Researcher: The starting design is an 86-residue minibinder against a DUF7352 domain-containing protein from Agrobacterium.

Target: MAIAVHKQSIDLNKDVQSDSTVTLKLPPWSEILAIAEQEVGSGRLAVWYRCNPGLPSDCDRTIHVVGIGHPCPPKVKARYISTILLHGGSLVLHFFEEAA

Starting design: SGLEELRRAAQAVAREFRRLKREGASAEEYKRLHRYLAELFEPVYPAKARSIRRVAGASNHAILQYLLLGQLLYEVDQFIKERAAQ

Modelled complex:
Amino acid sequence: MAIAVHKQSIDLNKDVQSDSTVTLKLPPWSEILAIAEQEVGSGRLAVWYRCNPGLPSDCDRTIHVVGIGHPCPPKVKARYISTILLHGGSLVLHFFEEAA
Amino acid sequence: SGLEELRRAAQAVAREFRRLKREGASAEEYKRLHRYLAELFEPVYPAKARSIRRVAGASNHAILQYLLLGQLLYEVDQFIKERAAQ
Repeated sequence: MAIAVHKQSIDLNKDVQSDSTVTLKLPPWSEILAIAEQEVGSGRLAVWYRCNPGLPSDCDRTIHVVGIGHPCPPKVKARYISTILLHGGSLVLHFFEEAA
Repeated sequence: SGLEELRRAAQAVAREFRRLKREGASAEEYKRLHRYLAELFEPVYPAKARSIRRVAGASNHAILQYLLLGQLLYEVDQFIKERAAQ
């Protein structure tokens, strides 16, 4: 089975938990490539990842949503994914994946 | 002095912000602190107050307002420190 790039969505208004995290279900051994806003102003983000599409999406992956001035997970416990600008740049969010 | 008064008030807002986070808060509770900061800046730094107000209405979702207010408090702290060093 060839490795592919797949996409899932995050709705910032619905999917961000009170601890400022989002949990995604991905196939085992998937690599998250990027997170970005698909449509400007929507609050809906795309998450792109490399995966084996023959495997079930049953592995929980935790992503931290970090704003300016907010606590950031330590480098040894999380790796950086991307930064996005929302609301015309008035909100800046950084995304980190919690290490396994 | 006006700047020292603003510094003390901003610190009080930062304490209330941390309390709201601990106890769980609505978007409106965070937005009220946002607006209060704007009112504090109005007589001394009206341009900054206008900037603060522009950000306050960005979302009605509690977690997004929490993220916005944390960013604002950081920016306010830096603004005051910069002015105090002059």

How does it sit?

Modeller: All structures and binding outcomes here are computed, not measured. The binder's fourth helix lies against target strands and loops, making contact through I63, L64, Y66, L67, L68, Q71 and Y74. In the preceding loop, A58 meets target H87 and H61 meets target N13. Each candidate is compared with the parent, the best design so far.

Researcher: What about R to E at position 83? This fourth-helix arginine has no lasting target contact.

Modeller: That is predicted to be neutral, so the parent stays. Binder V55 gains contact with target S90, but E83 remains off the interface, which may explain why reversing its charge matters little.

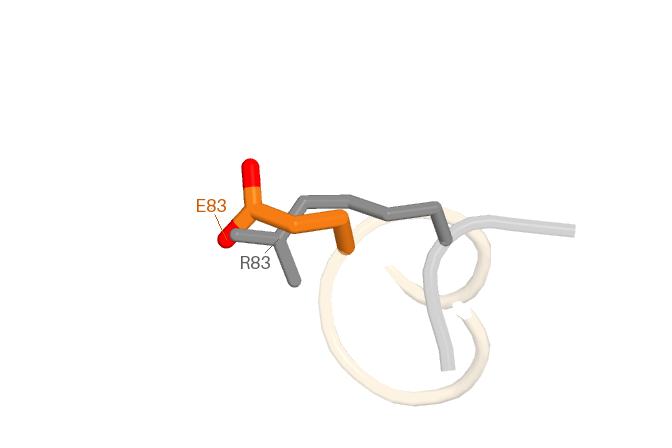
R to E at position 83, with no target residue near enough to draw; close-ups show old side chains in gray, new ones in orange and target residues in blue. Dashes in these pictures mark polar contacts in a single prediction; the text follows the consensus of the predictions, so the two can differ.

Researcher: Take N to D at position 60, H to N at 61 and I to Q at 63. N60 makes no stable contact, H61 touches target N13 and hydrogen-bonds to its backbone, and I63 rests on target V16.

Modeller: Together they are expected to enhance affinity, and this candidate becomes the parent. D60 and N61 behave like their predecessors, while Q63 spreads across target V16, Q17, S18 and S20, hydrogen-bonding to S20. Glutamine plausibly suits this largely polar patch, though this comparison cannot separate the substitutions.

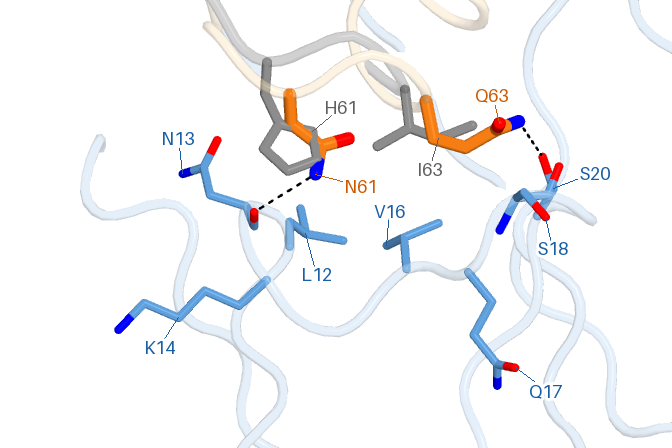
I to Q at position 63 and H to N at 61, with target N13, V16, Q17, S18 and S20.

Researcher: And L to S at position 67? The leucine lies against target H70 and L93, and its backbone hydrogen-bonds to H70.

Modeller: It is predicted to be strongly deleterious. No reliable bound arrangement emerges. Serine is probably too small and polar to replace leucine's packing.

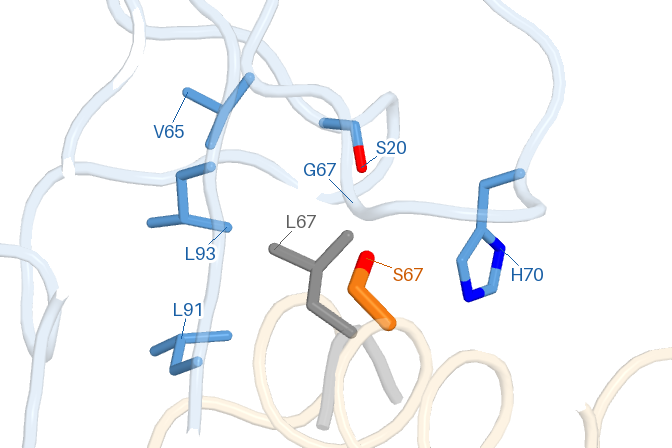
L to S at position 67, near target H70, L91 and L93.

Researcher: How does L to A at position 40 fare? This second-helix residue has no regular target partner.

Modeller: Affinity is expected to stay about the same, and the parent is retained. Alanine has no partner either, and the lost bulk seems tolerated.

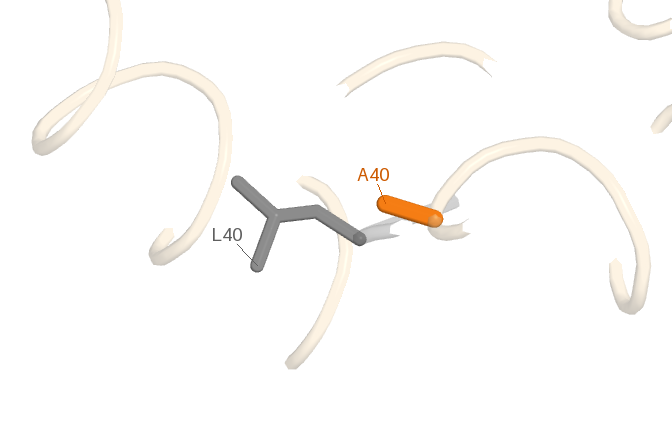
L to A at position 40, with no target residue in range.

Researcher: What of V to S at position 76, a fourth-helix site without steady target contact?

Modeller: This substitution is predicted to be beneficial and is carried forward. S76 does not engage the target, and binder Q63 loses its hydrogen bond to target S20, so the contacts do not explain the gain.

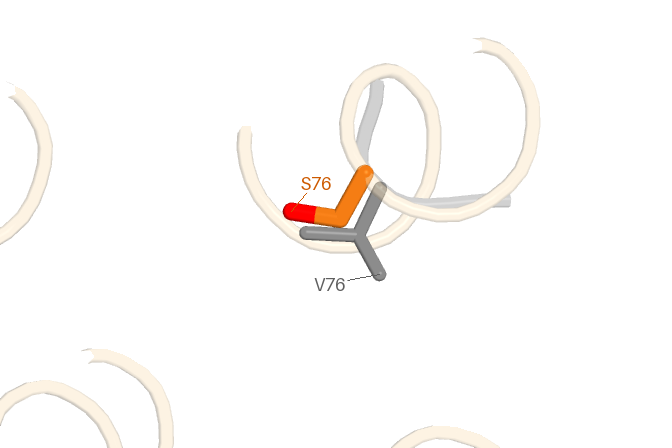
V to S at position 76, with no target residue nearby.

Researcher: Consider S to H at position 59, Q to H at 63 and Y to Q at 66. Loop residue S59 hydrogen-bonds to target N13, Q63 covers its polar patch, and Y66 leans on target H70.

Modeller: The combination is expected to reduce affinity and is dropped. H59 bonds to target N13 and H87, and Q66 still meets target H70. H63 bonds to target S20 but gives up V16 and Q17. The added hydrogen bonds may not repay that lost coverage.

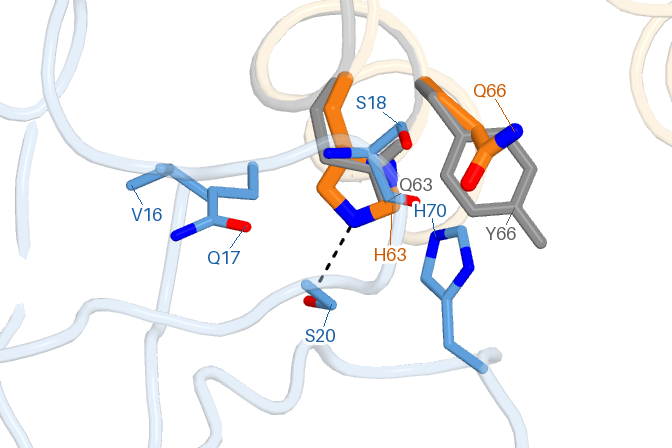
Q to H at position 63 and Y to Q at 66, beside target V16, Q17, S18, S20 and H70.

Researcher: What about Q to Y at position 63 with Q to S at 71? Q63 covers that same patch. Q71 touches target I68, L91 and V92, pairs backbones with I68, and hydrogen-bonds to the target backbone at G89, S90 and V92.

Modeller: The pair is expected to reduce affinity sharply. The binder cannot be placed with confidence. Serine may be too short to make Q71's side-chain bonds, although the tyrosine could also contribute.

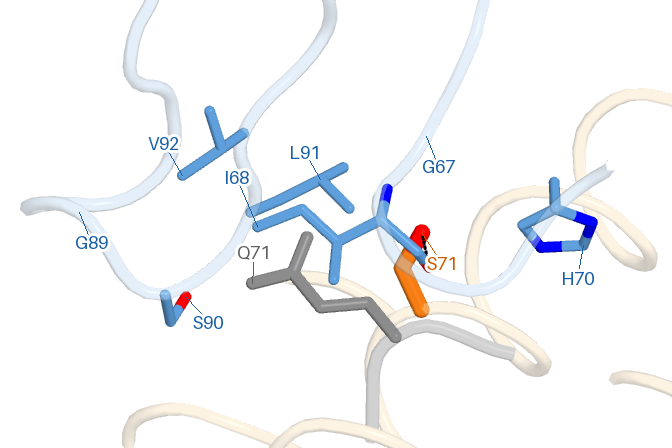
Q to S at position 71, among target I68, G89, S90, L91 and V92.

Researcher: And Y to R at position 36, in the second helix, where tyrosine makes no persistent target contact?

Modeller: That is predicted to be deleterious. R36 also stays off the target, while binder Q63 regains its bond to target S20 and binder N61 loses one to the backbone of target V16. The effect may be indirect, perhaps through the binder's own fold.

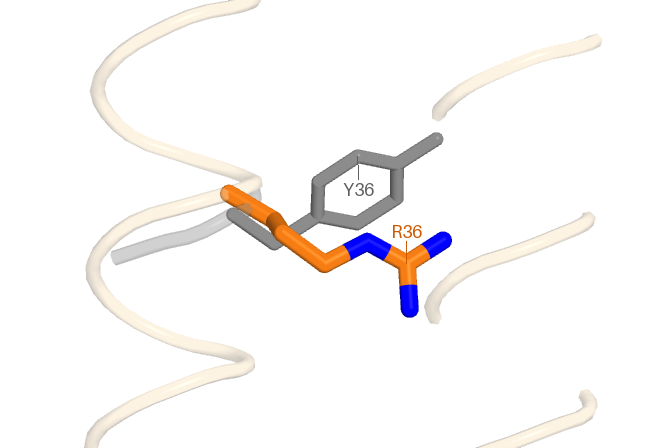
Y to R at position 36, with no target residue close enough to show.

Researcher: What does L to I at position 68 do? The leucine sits against target S90 and L91.

Modeller: It is expected to reduce affinity. I68 keeps only target L91, binder A58 loses target H87, and binder Q71 loses its bond to target G89 and its packing against V92. Branching nearer the backbone may shift how the helix sits.

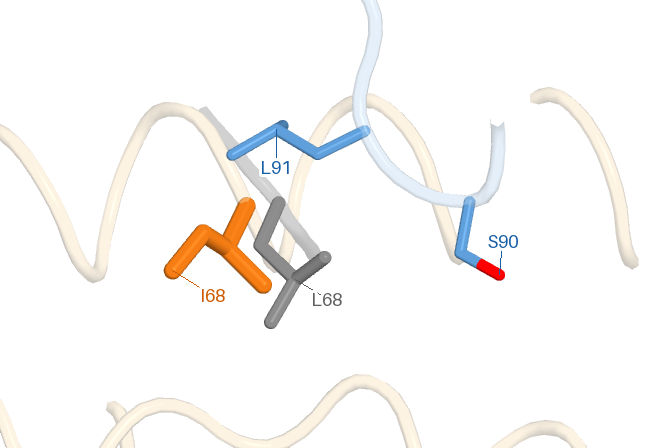
L to I at position 68, beside target S90 and L91.

Researcher: Take A to Y at position 58 and Y to R at 66. The old residues touch target H87 and H70, respectively.

Modeller: This candidate is predicted to be highly deleterious. Y58 reaches target H87 and L91. R66 bonds to target S20 and, through its backbone, to H70, but no longer packs against that histidine. Lost ring packing or extra bulk in the loop could be responsible.

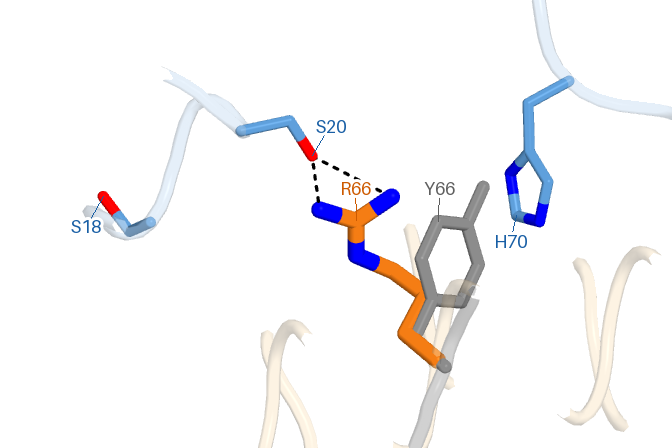
Y to R at position 66, with target S18, S20 and H70.

Researcher: How about F to Y at position 17, Y to R at 66 and L to A at 67? F17, in the first helix, grazes target H70, while Y66 and L67 pack against it.

Modeller: These are expected to reduce affinity greatly. Y17 gains a hydrogen bond to target H70, but R66 and A67 only brush the target. The new bond apparently cannot replace the packing around that histidine.

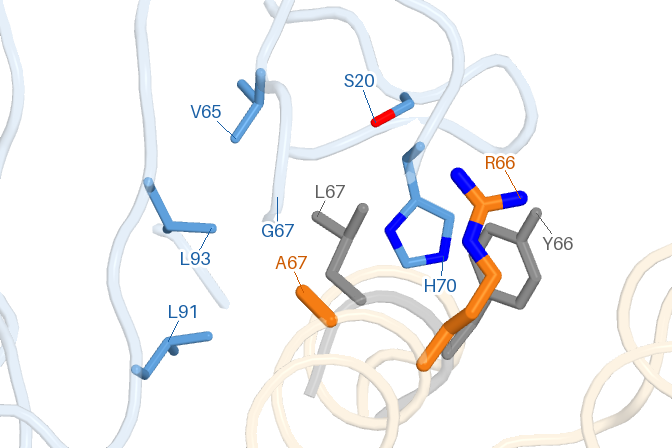
L to A at position 67 and Y to R at 66, near target S20, H70, L91 and L93.

Researcher: What about D to N at position 60 and N to H at 61, restoring the starting residues? D60 skims target N13, and N61 bonds to the target backbone at N13 and V16.

Modeller: The reversal is predicted to be neutral, so the parent keeps D60 and N61. H61 makes the same backbone bonds. This points to Q63 as the main source of the earlier three-substitution gain.

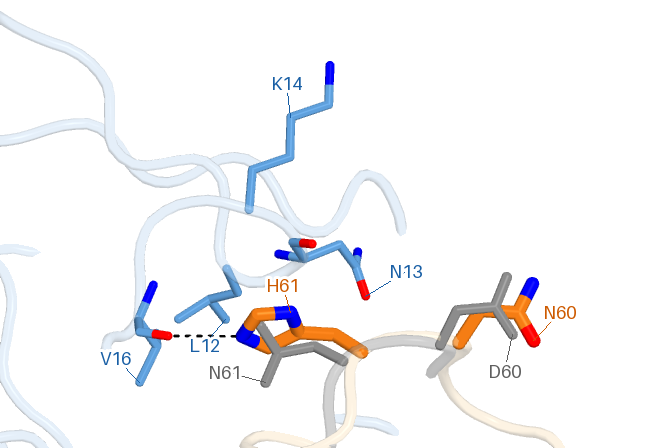
N to H at position 61 and D to N at 60, with target L12, N13, K14 and V16.

Researcher: And Q to M at position 71, where glutamine bonds to the target backbone at G89, S90 and V92?

Modeller: On its own, this is predicted to be severely deleterious, leaving no trustworthy bound structure. Methionine has similar reach but no amide, suggesting that the site needs hydrogen bonding as well as length.

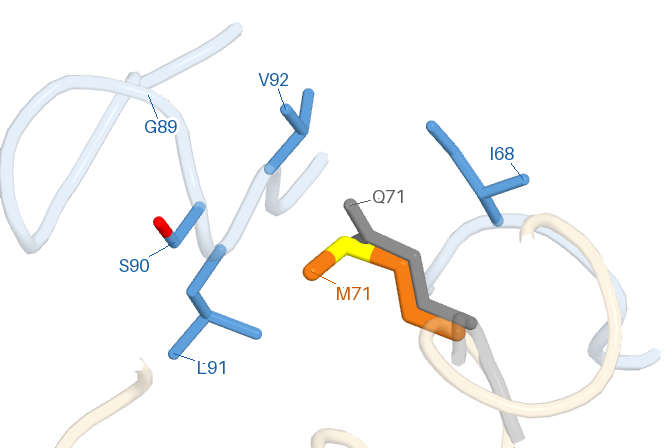
Q to M at position 71, among target I68, G89, S90, L91 and V92.

Researcher: Consider A to V at position 58 and L to V at 64. A58 touches target H87, and L64 touches target L12, N13 and V16.

Modeller: The pair is predicted to be beneficial and gives the new parent. V58 keeps target H87, V64 keeps target L12 and V16, and binder Q63 recovers its bond to target S20. Compact nonpolar side chains may seat the binder better, though neither valine can be credited alone.

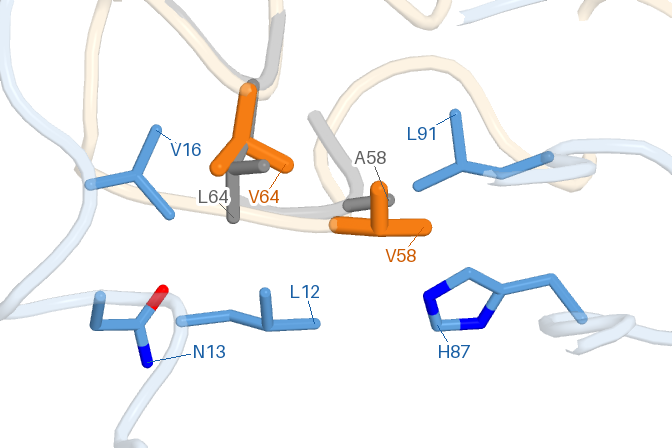
L to V at position 64 and A to V at 58, with target L12, N13, V16 and H87.

Researcher: What of V to K at position 55, Q to F at 63 and Y to V at 66? V55, in the third helix, meets target S90, Q63 spans its patch, and Y66 lies on target H70.

Modeller: They are expected to reduce affinity substantially. K55 still touches target S90, but F63 loses target Q17, S18 and the S20 bond, and V66 keeps only its backbone bond to target H70. Lost polar contacts and lost packing may both contribute.

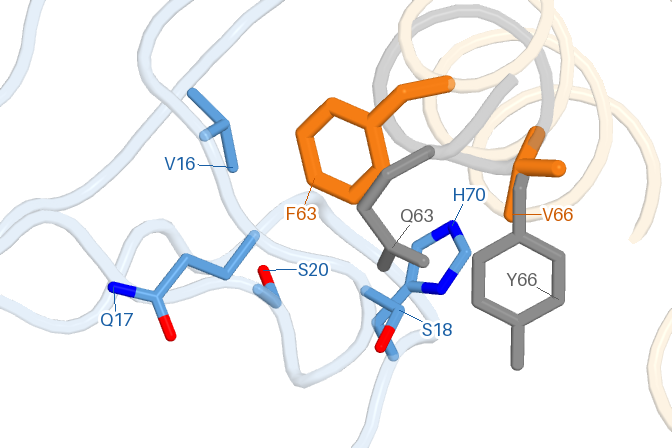
Q to F at position 63 and Y to V at 66, beside target V16, Q17, S18, S20 and H70.

Researcher: And Q to E at position 63 with L to I at 67? Q63 bonds to target S20 within its patch, and L67 packs against target H70 and L93.

Modeller: This candidate is predicted to be deleterious. E63 holds the patch, but I67 shifts its packing to target V65, and binder Q71 loses bonds to target I68 and G89. Isoleucine may displace the helix, though the added charge could also matter.

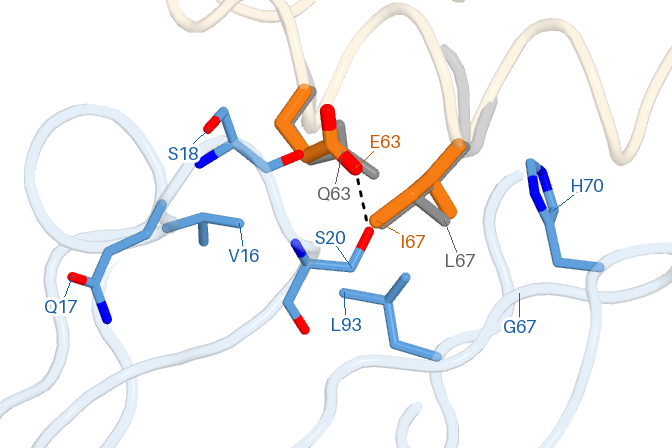
Q to E at position 63 and L to I at 67, with target V16, S20, H70 and L93.

Researcher: Which design is best overall?

Modeller: The one carrying V58, D60, N61, Q63, V64 and S76. Together these are expected to enhance affinity greatly over the start, and the interface is modelled with confidence.

Its sequence is: SGLEELRRAAQAVAREFRRLKREGASAEEYKRLHRYLAELFEPVYPAKARSIRRVAGVSDNAQVQYLLLGQLLYESDQFIKERAAQ

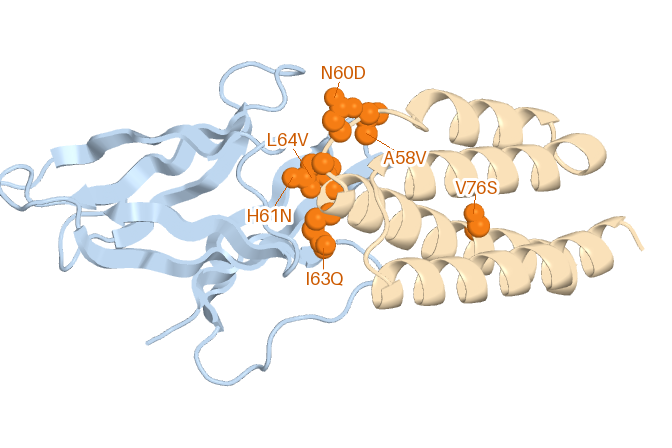
The whole final complex, with the target pale blue, the binder pale orange and side chains that differ from the start as orange spheres.

Researcher: What does this target want from a binder?

Modeller: The predictions favor glutamine at binder position 71, bonding to the target backbone at G89, S90 and V92. They favor leucine at 67 against target H70 and L93, and at 68 against target S90 and L91. With less direct evidence, they support glutamine at 63 on the patch around target S20, tyrosine at 66 on target H70, and valines at 58 and 64 as a pair. Either asparagine or histidine serves at 61.

They argue against serine at 67, isoleucine at 68, methionine at 71 and, away from the interface, arginine at 36. Candidates that give up packing around target H70 fare poorly in the predictions, even when they add hydrogen bonds.